# Edits to a minibinder against a SUI1 domain-containing protein

The target is a SUI1 domain-containing protein from Pseudomonadota.

Target sequence: MKQRNQAGSTLVYSTEAGGRMCPGCGEPVAGCRCRELAARVPATDGIVRVSHETKGRKGKGVTVVKGVALNAEGLAALGKQLKTACGTGGTVKDGVIEIQGDHRETVIAALVKQGHTVKRAGG

Starting binder sequence: SELYEMKDIVQDMMDDNFEMIMMVDRMIEEGGSPELDRMFDTLERIQRRLRRIMAIIKRMIRRLENQ

All structures and binding outcomes here are computed predictions that only experiments could confirm.

## p.Phe18Asn

In the starting design, the first incumbent, Phe18 of helix 1 rests against target Val62, Gly89, Gly90, Thr91 and Gln100. Replacing it with asparagine is strongly disfavored by the calculation. The mutant has no reliable bound position, probably because a small polar amide cannot cover the exposed glycine backbone as the ring does.

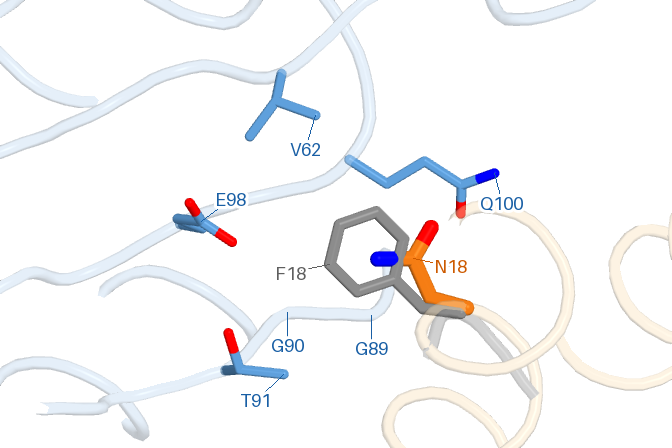
The p.Phe18Asn mutant is laid onto the incumbent's pose, with the old side chain gray, the new one orange, and target residues including Val62, Gly89 and Gly90 blue. Throughout, dashed lines are the polar contacts of just the one model drawn; the text follows the consensus of the predictions, so the two can differ.

## p.Ile28Arg

Arginine replaces binder Ile28, a helix 1 residue touching target Lys58. The calculation is indifferent, and the edit is not kept. Arg28 touches the same lysine, suggesting that either side chain can supply this contact.

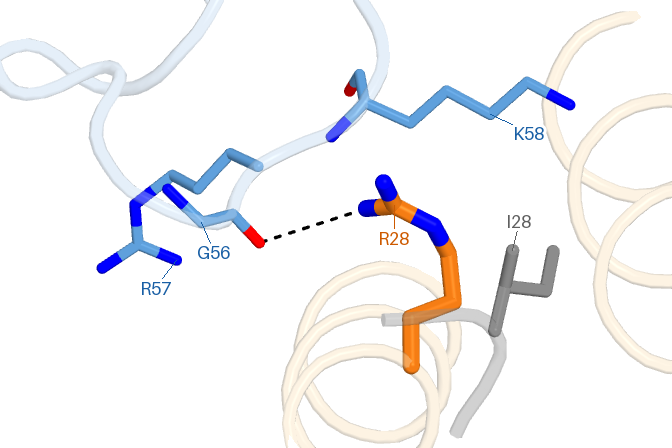
p.Ile28Arg is shown beside target Gly56, Arg57 and Lys58.

## p.Asp8Lys, p.Asp15Leu and p.Glu19Ile

This mutant removes three acids from binder helix 1. Asp8 forms a salt bridge with target Lys80, Asp15 pairs with target Lys83 and hydrogen-bonds to the Gly90 backbone, and Glu19 touches target Thr91. The calculation strongly disfavors the combination and finds no dependable complex. Lost charge pairing and possible repulsion from target Lys80 are likely causes, although the edits cannot be separated.

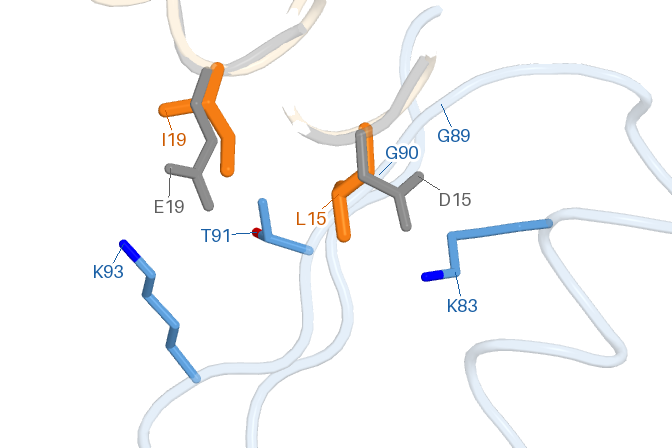
p.Asp15Leu and p.Glu19Ile are overlaid on the incumbent's pose near target Lys83, Gly90 and Thr91.

## p.Asp25Val

Binder Asp25, in helix 1, grazes the target loop from Lys55 to Gly59. Valine here is disfavored, so the starting design remains the incumbent. Val25 and binder Glu29 now touch target Lys55, binder Phe40 reaches target Gly59, and binder Arg51 lies near the like-charged target Lys60. A nonpolar side chain may suit this basic loop poorly, since it offers neither countercharge nor hydrogen bonds.

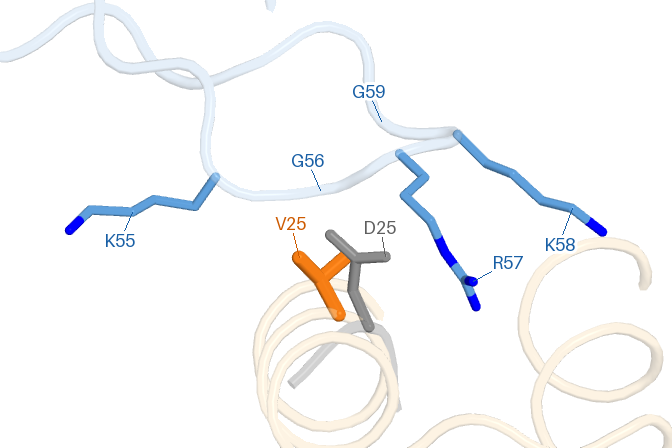
p.Asp25Val appears with the target loop from Lys55 to Gly59.

## p.Glu29Lys

This edit reverses the charge of binder Glu29, which meets target Gly56 from helix 1. It is neither favored nor disfavored and is set aside. Lys29 keeps the contact, while binder Asp25 gains a hydrogen bond to the target Arg57 backbone. The sign of the charge at position 29 seems to matter little.

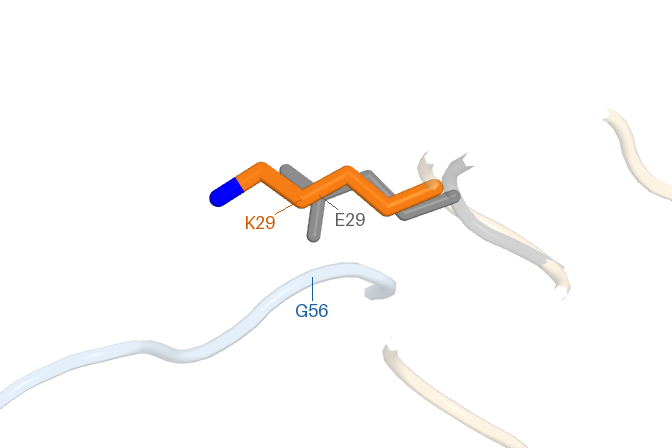
p.Glu29Lys is drawn next to target Gly56.

## p.Arg51Gln

Glutamine replaces binder Arg51, a helix 2 residue in marginal contact with target Gly87, Thr88 and Gln100. The mutant is favored by the calculation and becomes the incumbent. Gln51 lies against target Thr88 and hydrogen-bonds to it, while binder Met14 and Gln47 gain packing with target Gly87 and Gln100, respectively. The shorter, neutral amide probably fits this loop better, and it removes a positive charge facing a lysine-rich surface.

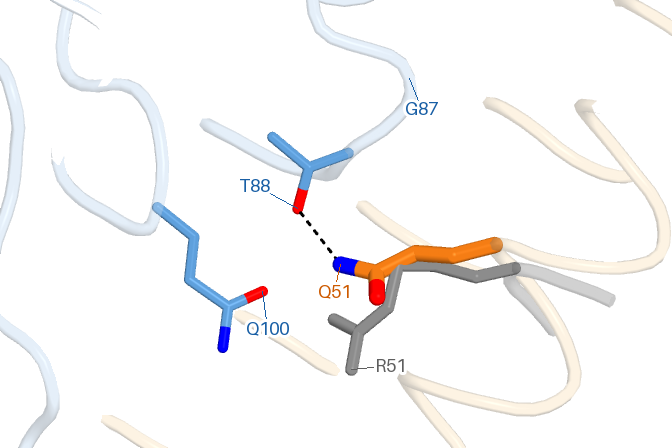
p.Arg51Gln is shown with target Gly87, Thr88 and Gln100.

## p.Asp8Ile, p.Gln11Ser and p.Lys58Ser

In binder helix 1, Asp8 pairs with target Lys80, and Gln11 hydrogen-bonds to target Thr84 and the Thr88 backbone. The binder's own Lys58, in helix 2, bonds to the target Thr84 backbone. Changing all three is strongly disfavored and leaves the binder without a credible placement. Isoleucine cannot form the salt bridge and the serines may be too short to reach, but each edit's share is unknown.

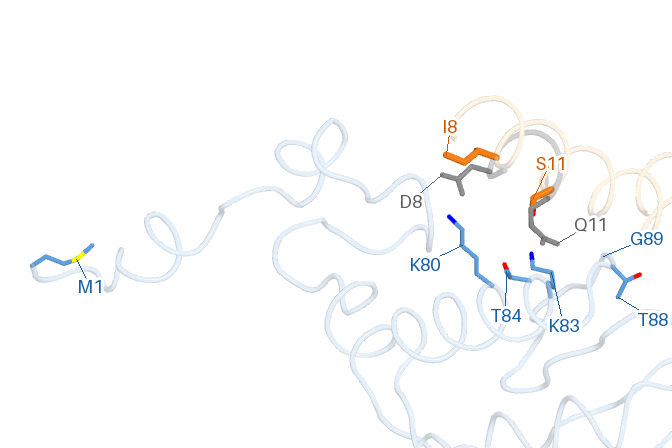
p.Gln11Ser and p.Asp8Ile appear with target Lys80, Lys83, Thr84 and Thr88.

## p.Phe18Gln

Glutamine takes the place of the binder's Phe18 ring, which covers target Val62, Gly89 to Thr91, and Gln100. The calculation strongly disfavors the edit, and no trustworthy complex emerges. This longer amide fails as asparagine does, which points to a need for broad nonpolar surface.

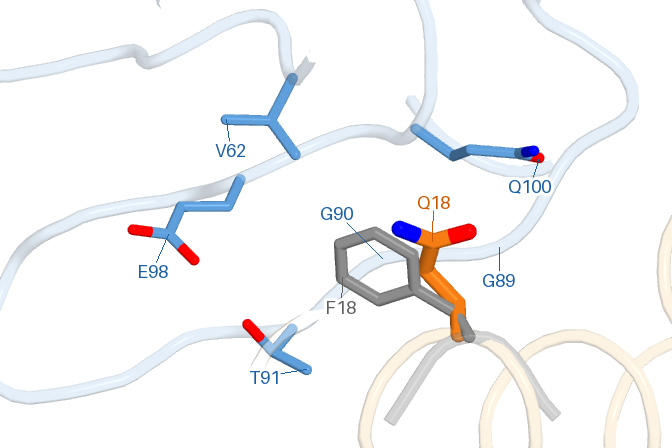
p.Phe18Gln is drawn with target Val62, Gly89, Gly90, Thr91, Glu98 and Gln100.

## p.Met14Ser, p.Phe40Ile and p.Glu44Tyr

Binder Met14, in helix 1, lies over target Gly87 and Thr88. In helix 2, Phe40 leans on target Lys58, and Glu44 skims target Lys60 and Gln100. The mutant is strongly disfavored. Tyr44 meets target Lys58 and Lys60, but Ser14 retains only faint contact and Ile40 has no lasting partner. Binder Glu29 also loses its hold on target Gly56, and binder Gln51 its packing with target Thr88. Together, the losses apparently outweigh whatever tyrosine adds.

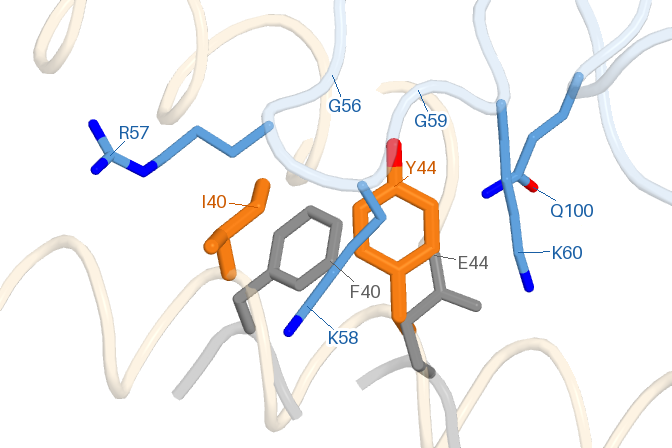
p.Glu44Tyr and p.Phe40Ile are shown with target Gly56 to Lys60 and Gln100.

## p.Met14Thr

Here only binder Met14, the partner of target Gly87 and Thr88, changes. Threonine is strongly disfavored by the calculation, and methionine stays. Thr14 touches target Thr88 and Gly89, and binder Lys58 settles against target Thr84. These contacts do not explain so large a penalty, though a short, branched residue may fill the space less well and is less suited to a helix.

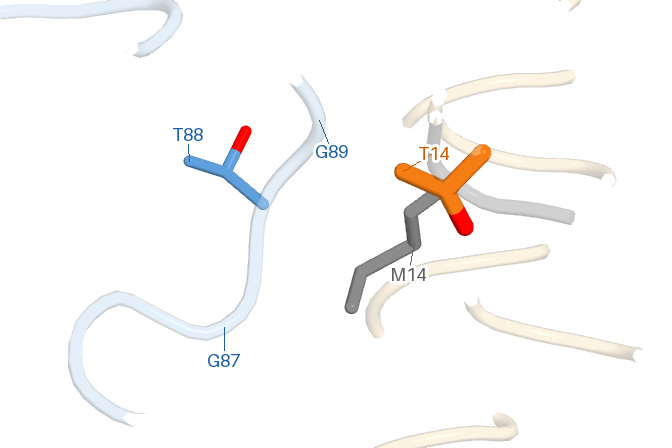
p.Met14Thr appears beside target Gly87, Thr88 and Gly89.

## p.Glu30Arg

Binder Glu30, in helix 1, has no persistent target contact and is changed to arginine. The calculation shows no preference, so the incumbent stands. Arg30 is equally unengaged, which probably explains why the charge reversal is tolerated.

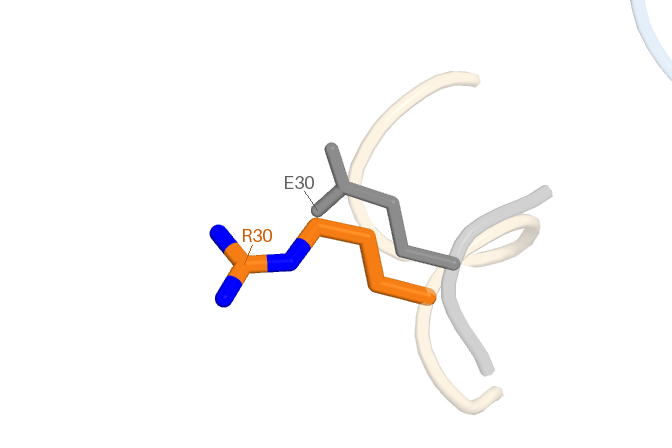
p.Glu30Arg is shown with no target residue near enough to draw.

## p.Arg26Glu, p.Gly32Pro and p.Met54Phe

These edits affect binder Arg26 in helix 1, Gly32 in the connecting loop and Met54 in helix 2, none of which consistently touches the target. The calculation favors the mutant, and all three edits enter the incumbent. Phe54 lies against target Thr84 and Gly87, whereas Glu26 and Pro32 remain unengaged. The ring's added coverage is the likeliest reason, although this mutant does not isolate it.

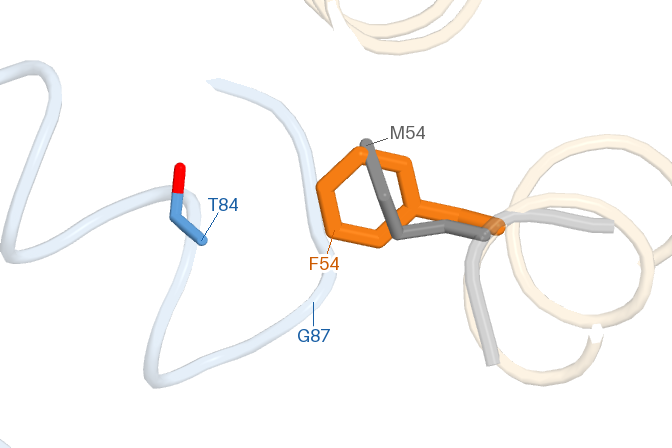
p.Met54Phe is drawn with target Thr84 and Gly87.

## p.Pro34Arg

Arginine replaces binder Pro34, which sits early in helix 2 without a target partner. The computed outcome is essentially unchanged, and the incumbent is retained. Arg34 finds no partner either, consistent with a position outside the interface.

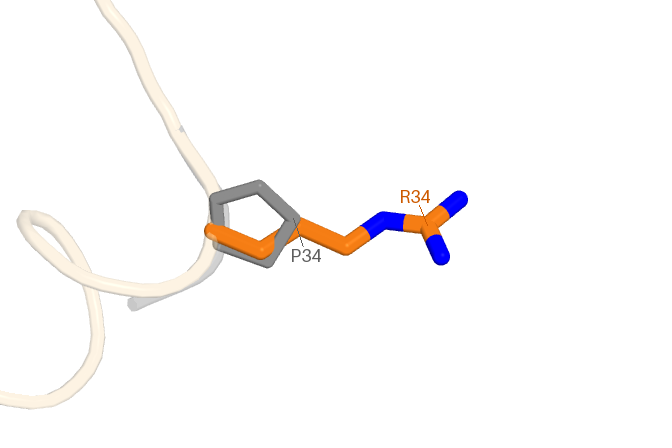
p.Pro34Arg appears with no target residue in drawing range.

## p.Asp25Phe, p.Glu44Gln, p.Gln47His and p.Gln51Thr

Binder Asp25 brushes the target loop from Lys55 to Gly59, and binder Glu44 brushes target Gln100. Further along helix 2, Gln47 and Gln51 hydrogen-bond to target Gln100 and Thr88, respectively. Replacing all four is strongly disfavored, with no well-defined bound arrangement. Disrupted glutamine hydrogen bonds or a bulky ring beside the loop could each contribute.

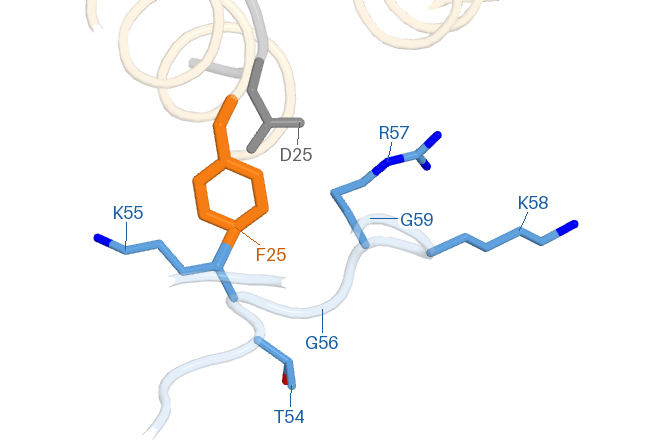
p.Asp25Phe is shown with target Thr54 to Gly59.

## p.Glu2Asp, p.Lys7Gln, p.Asp25Gln and p.Pro34Arg

Binder Glu2 and Pro34 lack stable target contacts, while in helix 1 Lys7 just reaches target Thr84 and Asp25 skirts target Lys55 to Gly59. This set is favored by the calculation and carried forward whole. Gln25 hydrogen-bonds to the target Lys58 backbone, and the other edited positions gain no contacts. Elsewhere, binder Glu26 forms a salt bridge with target Lys55, binder Phe40 reaches target Gly59, and binder Lys58 bonds to the target Ala85 backbone. Glutamine's longer reach and ability to donate hydrogen bonds may secure the loop, but this edit is not tested alone.

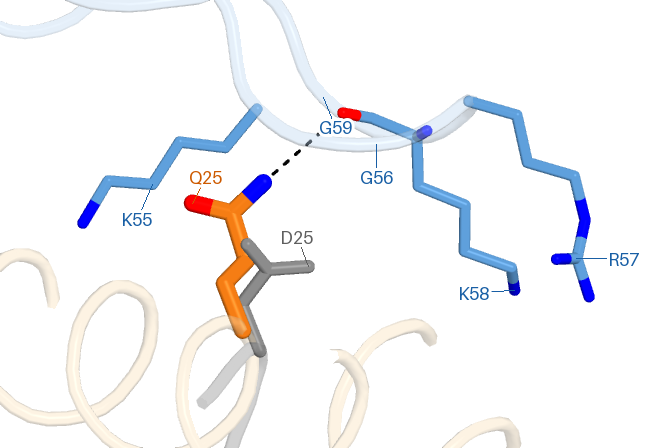
p.Asp25Gln is drawn beside target Lys55 to Gly59.

## p.Asp15Leu, p.Asp41Phe and p.Gln51Tyr

Binder Asp15 pairs with target Lys83 and bonds to the Gly90 backbone. In helix 2, Asp41 pairs with target Lys58, and Gln51 bonds to target Thr88. The calculation strongly disfavors this mutant and cannot place it reliably. Losing the salt bridges and crowding target Thr88 are plausible causes, though neither is isolated.

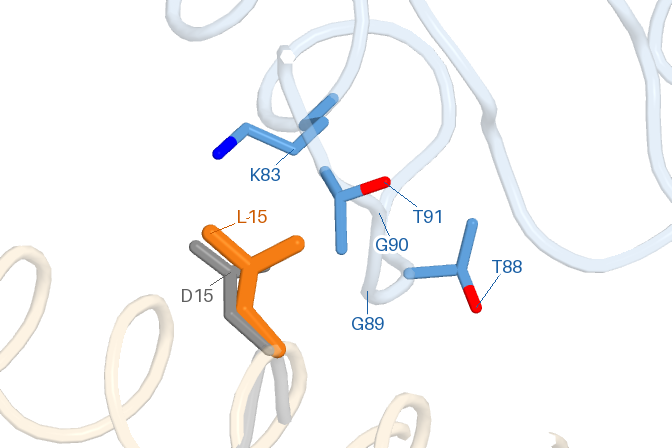
p.Asp15Leu is superimposed on the incumbent's pose near target Lys83 and Thr88 to Thr91.

## p.Asp2Glu, p.Glu26Arg and p.Pro32Gly

Three binder positions return to their starting residues. Of the outgoing side chains, only Glu26 engages the target, through its salt bridge with Lys55. The mutant is neither favored nor disfavored, and the incumbent is kept. Arg26 makes no lasting contact, so that bridge appears dispensable. By inference, the earlier gains owe more to Phe54 and to the group of Gln7, Gln25 and Arg34.

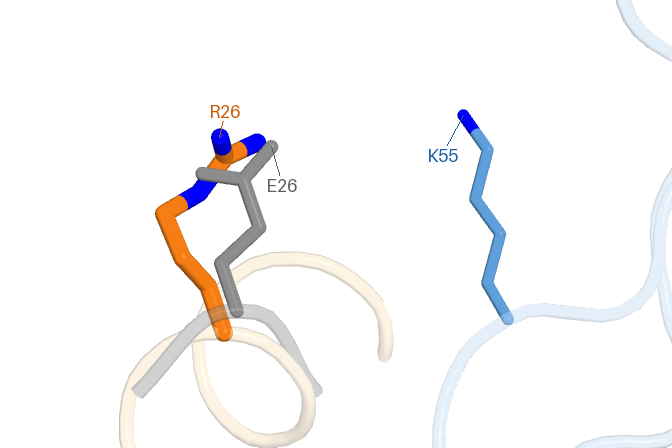
p.Glu26Arg is shown with target Lys55.

## p.Gln7Met, p.Gln11Asn, p.Glu29Lys and p.Gln51Phe

Binder Gln7 lightly touches target Thr84, as binder Glu29 does target Lys55 and Gly56. Binder Gln11 rests on target Lys83 and bonds to Thr84 and the Thr88 backbone, while binder Gln51 also bonds to Thr88. Together, the edits are strongly disfavored, and no convincing complex results. Since p.Glu29Lys alone is neutral in the starting design, lost hydrogen bonds at positions 11 and 51 are the likelier cause.

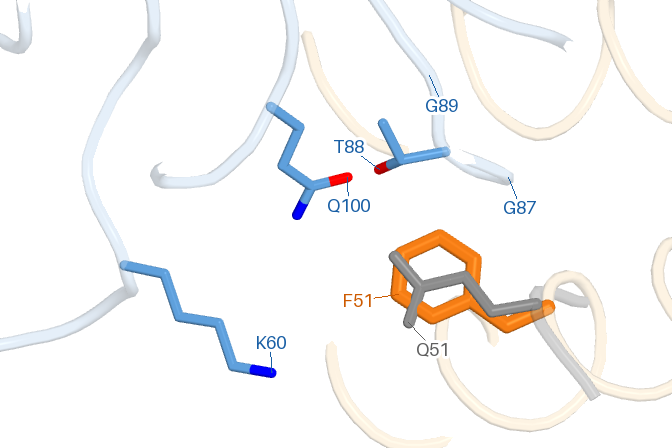
p.Gln51Phe appears with target Lys60, Gly87, Thr88, Gly89 and Gln100.

## The final design and what the predictions favor

The best design carries p.Glu2Asp, p.Lys7Gln, p.Asp25Gln, p.Arg26Glu, p.Gly32Pro, p.Pro34Arg, p.Arg51Gln and p.Met54Phe. The calculation strongly favors it over the start and predicts its interface with confidence.

Final binder sequence: SDLYEMQDIVQDMMDDNFEMIMMVQEMIEEGPSRELDRMFDTLERIQRRLQRIFAIIKRMIRRLENQ

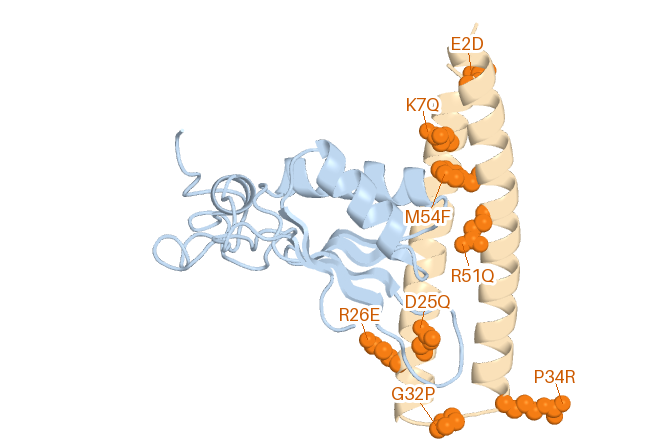
The whole final complex shows the target in pale blue and the binder in pale orange, with side chains that differ from the start as orange spheres.

The predictions favor large nonpolar side chains over the target's glycine-rich stretch from Gly87 to Thr91. Single edits support binder Phe18 and Met14 directly, and Phe54 appears to extend the patch. Around it, neutral amides suit the target's threonines and exposed backbone. The evidence is clearest for binder Gln51, while support for Gln11, Gln25 and Gln47 comes from contacts and combined edits. Similarly indirect evidence favors acids at binder positions 8, 15 and 41, opposite target Lys80, Lys83 and Lys58, respectively.

The predictions argue against amides at binder position 18, short polar residues at 14, valine at 25, and removing several polar contacts at once. Binder positions 28, 29, 30 and 34 tolerate a positive charge, but adding one alone brings no predicted gain in binding.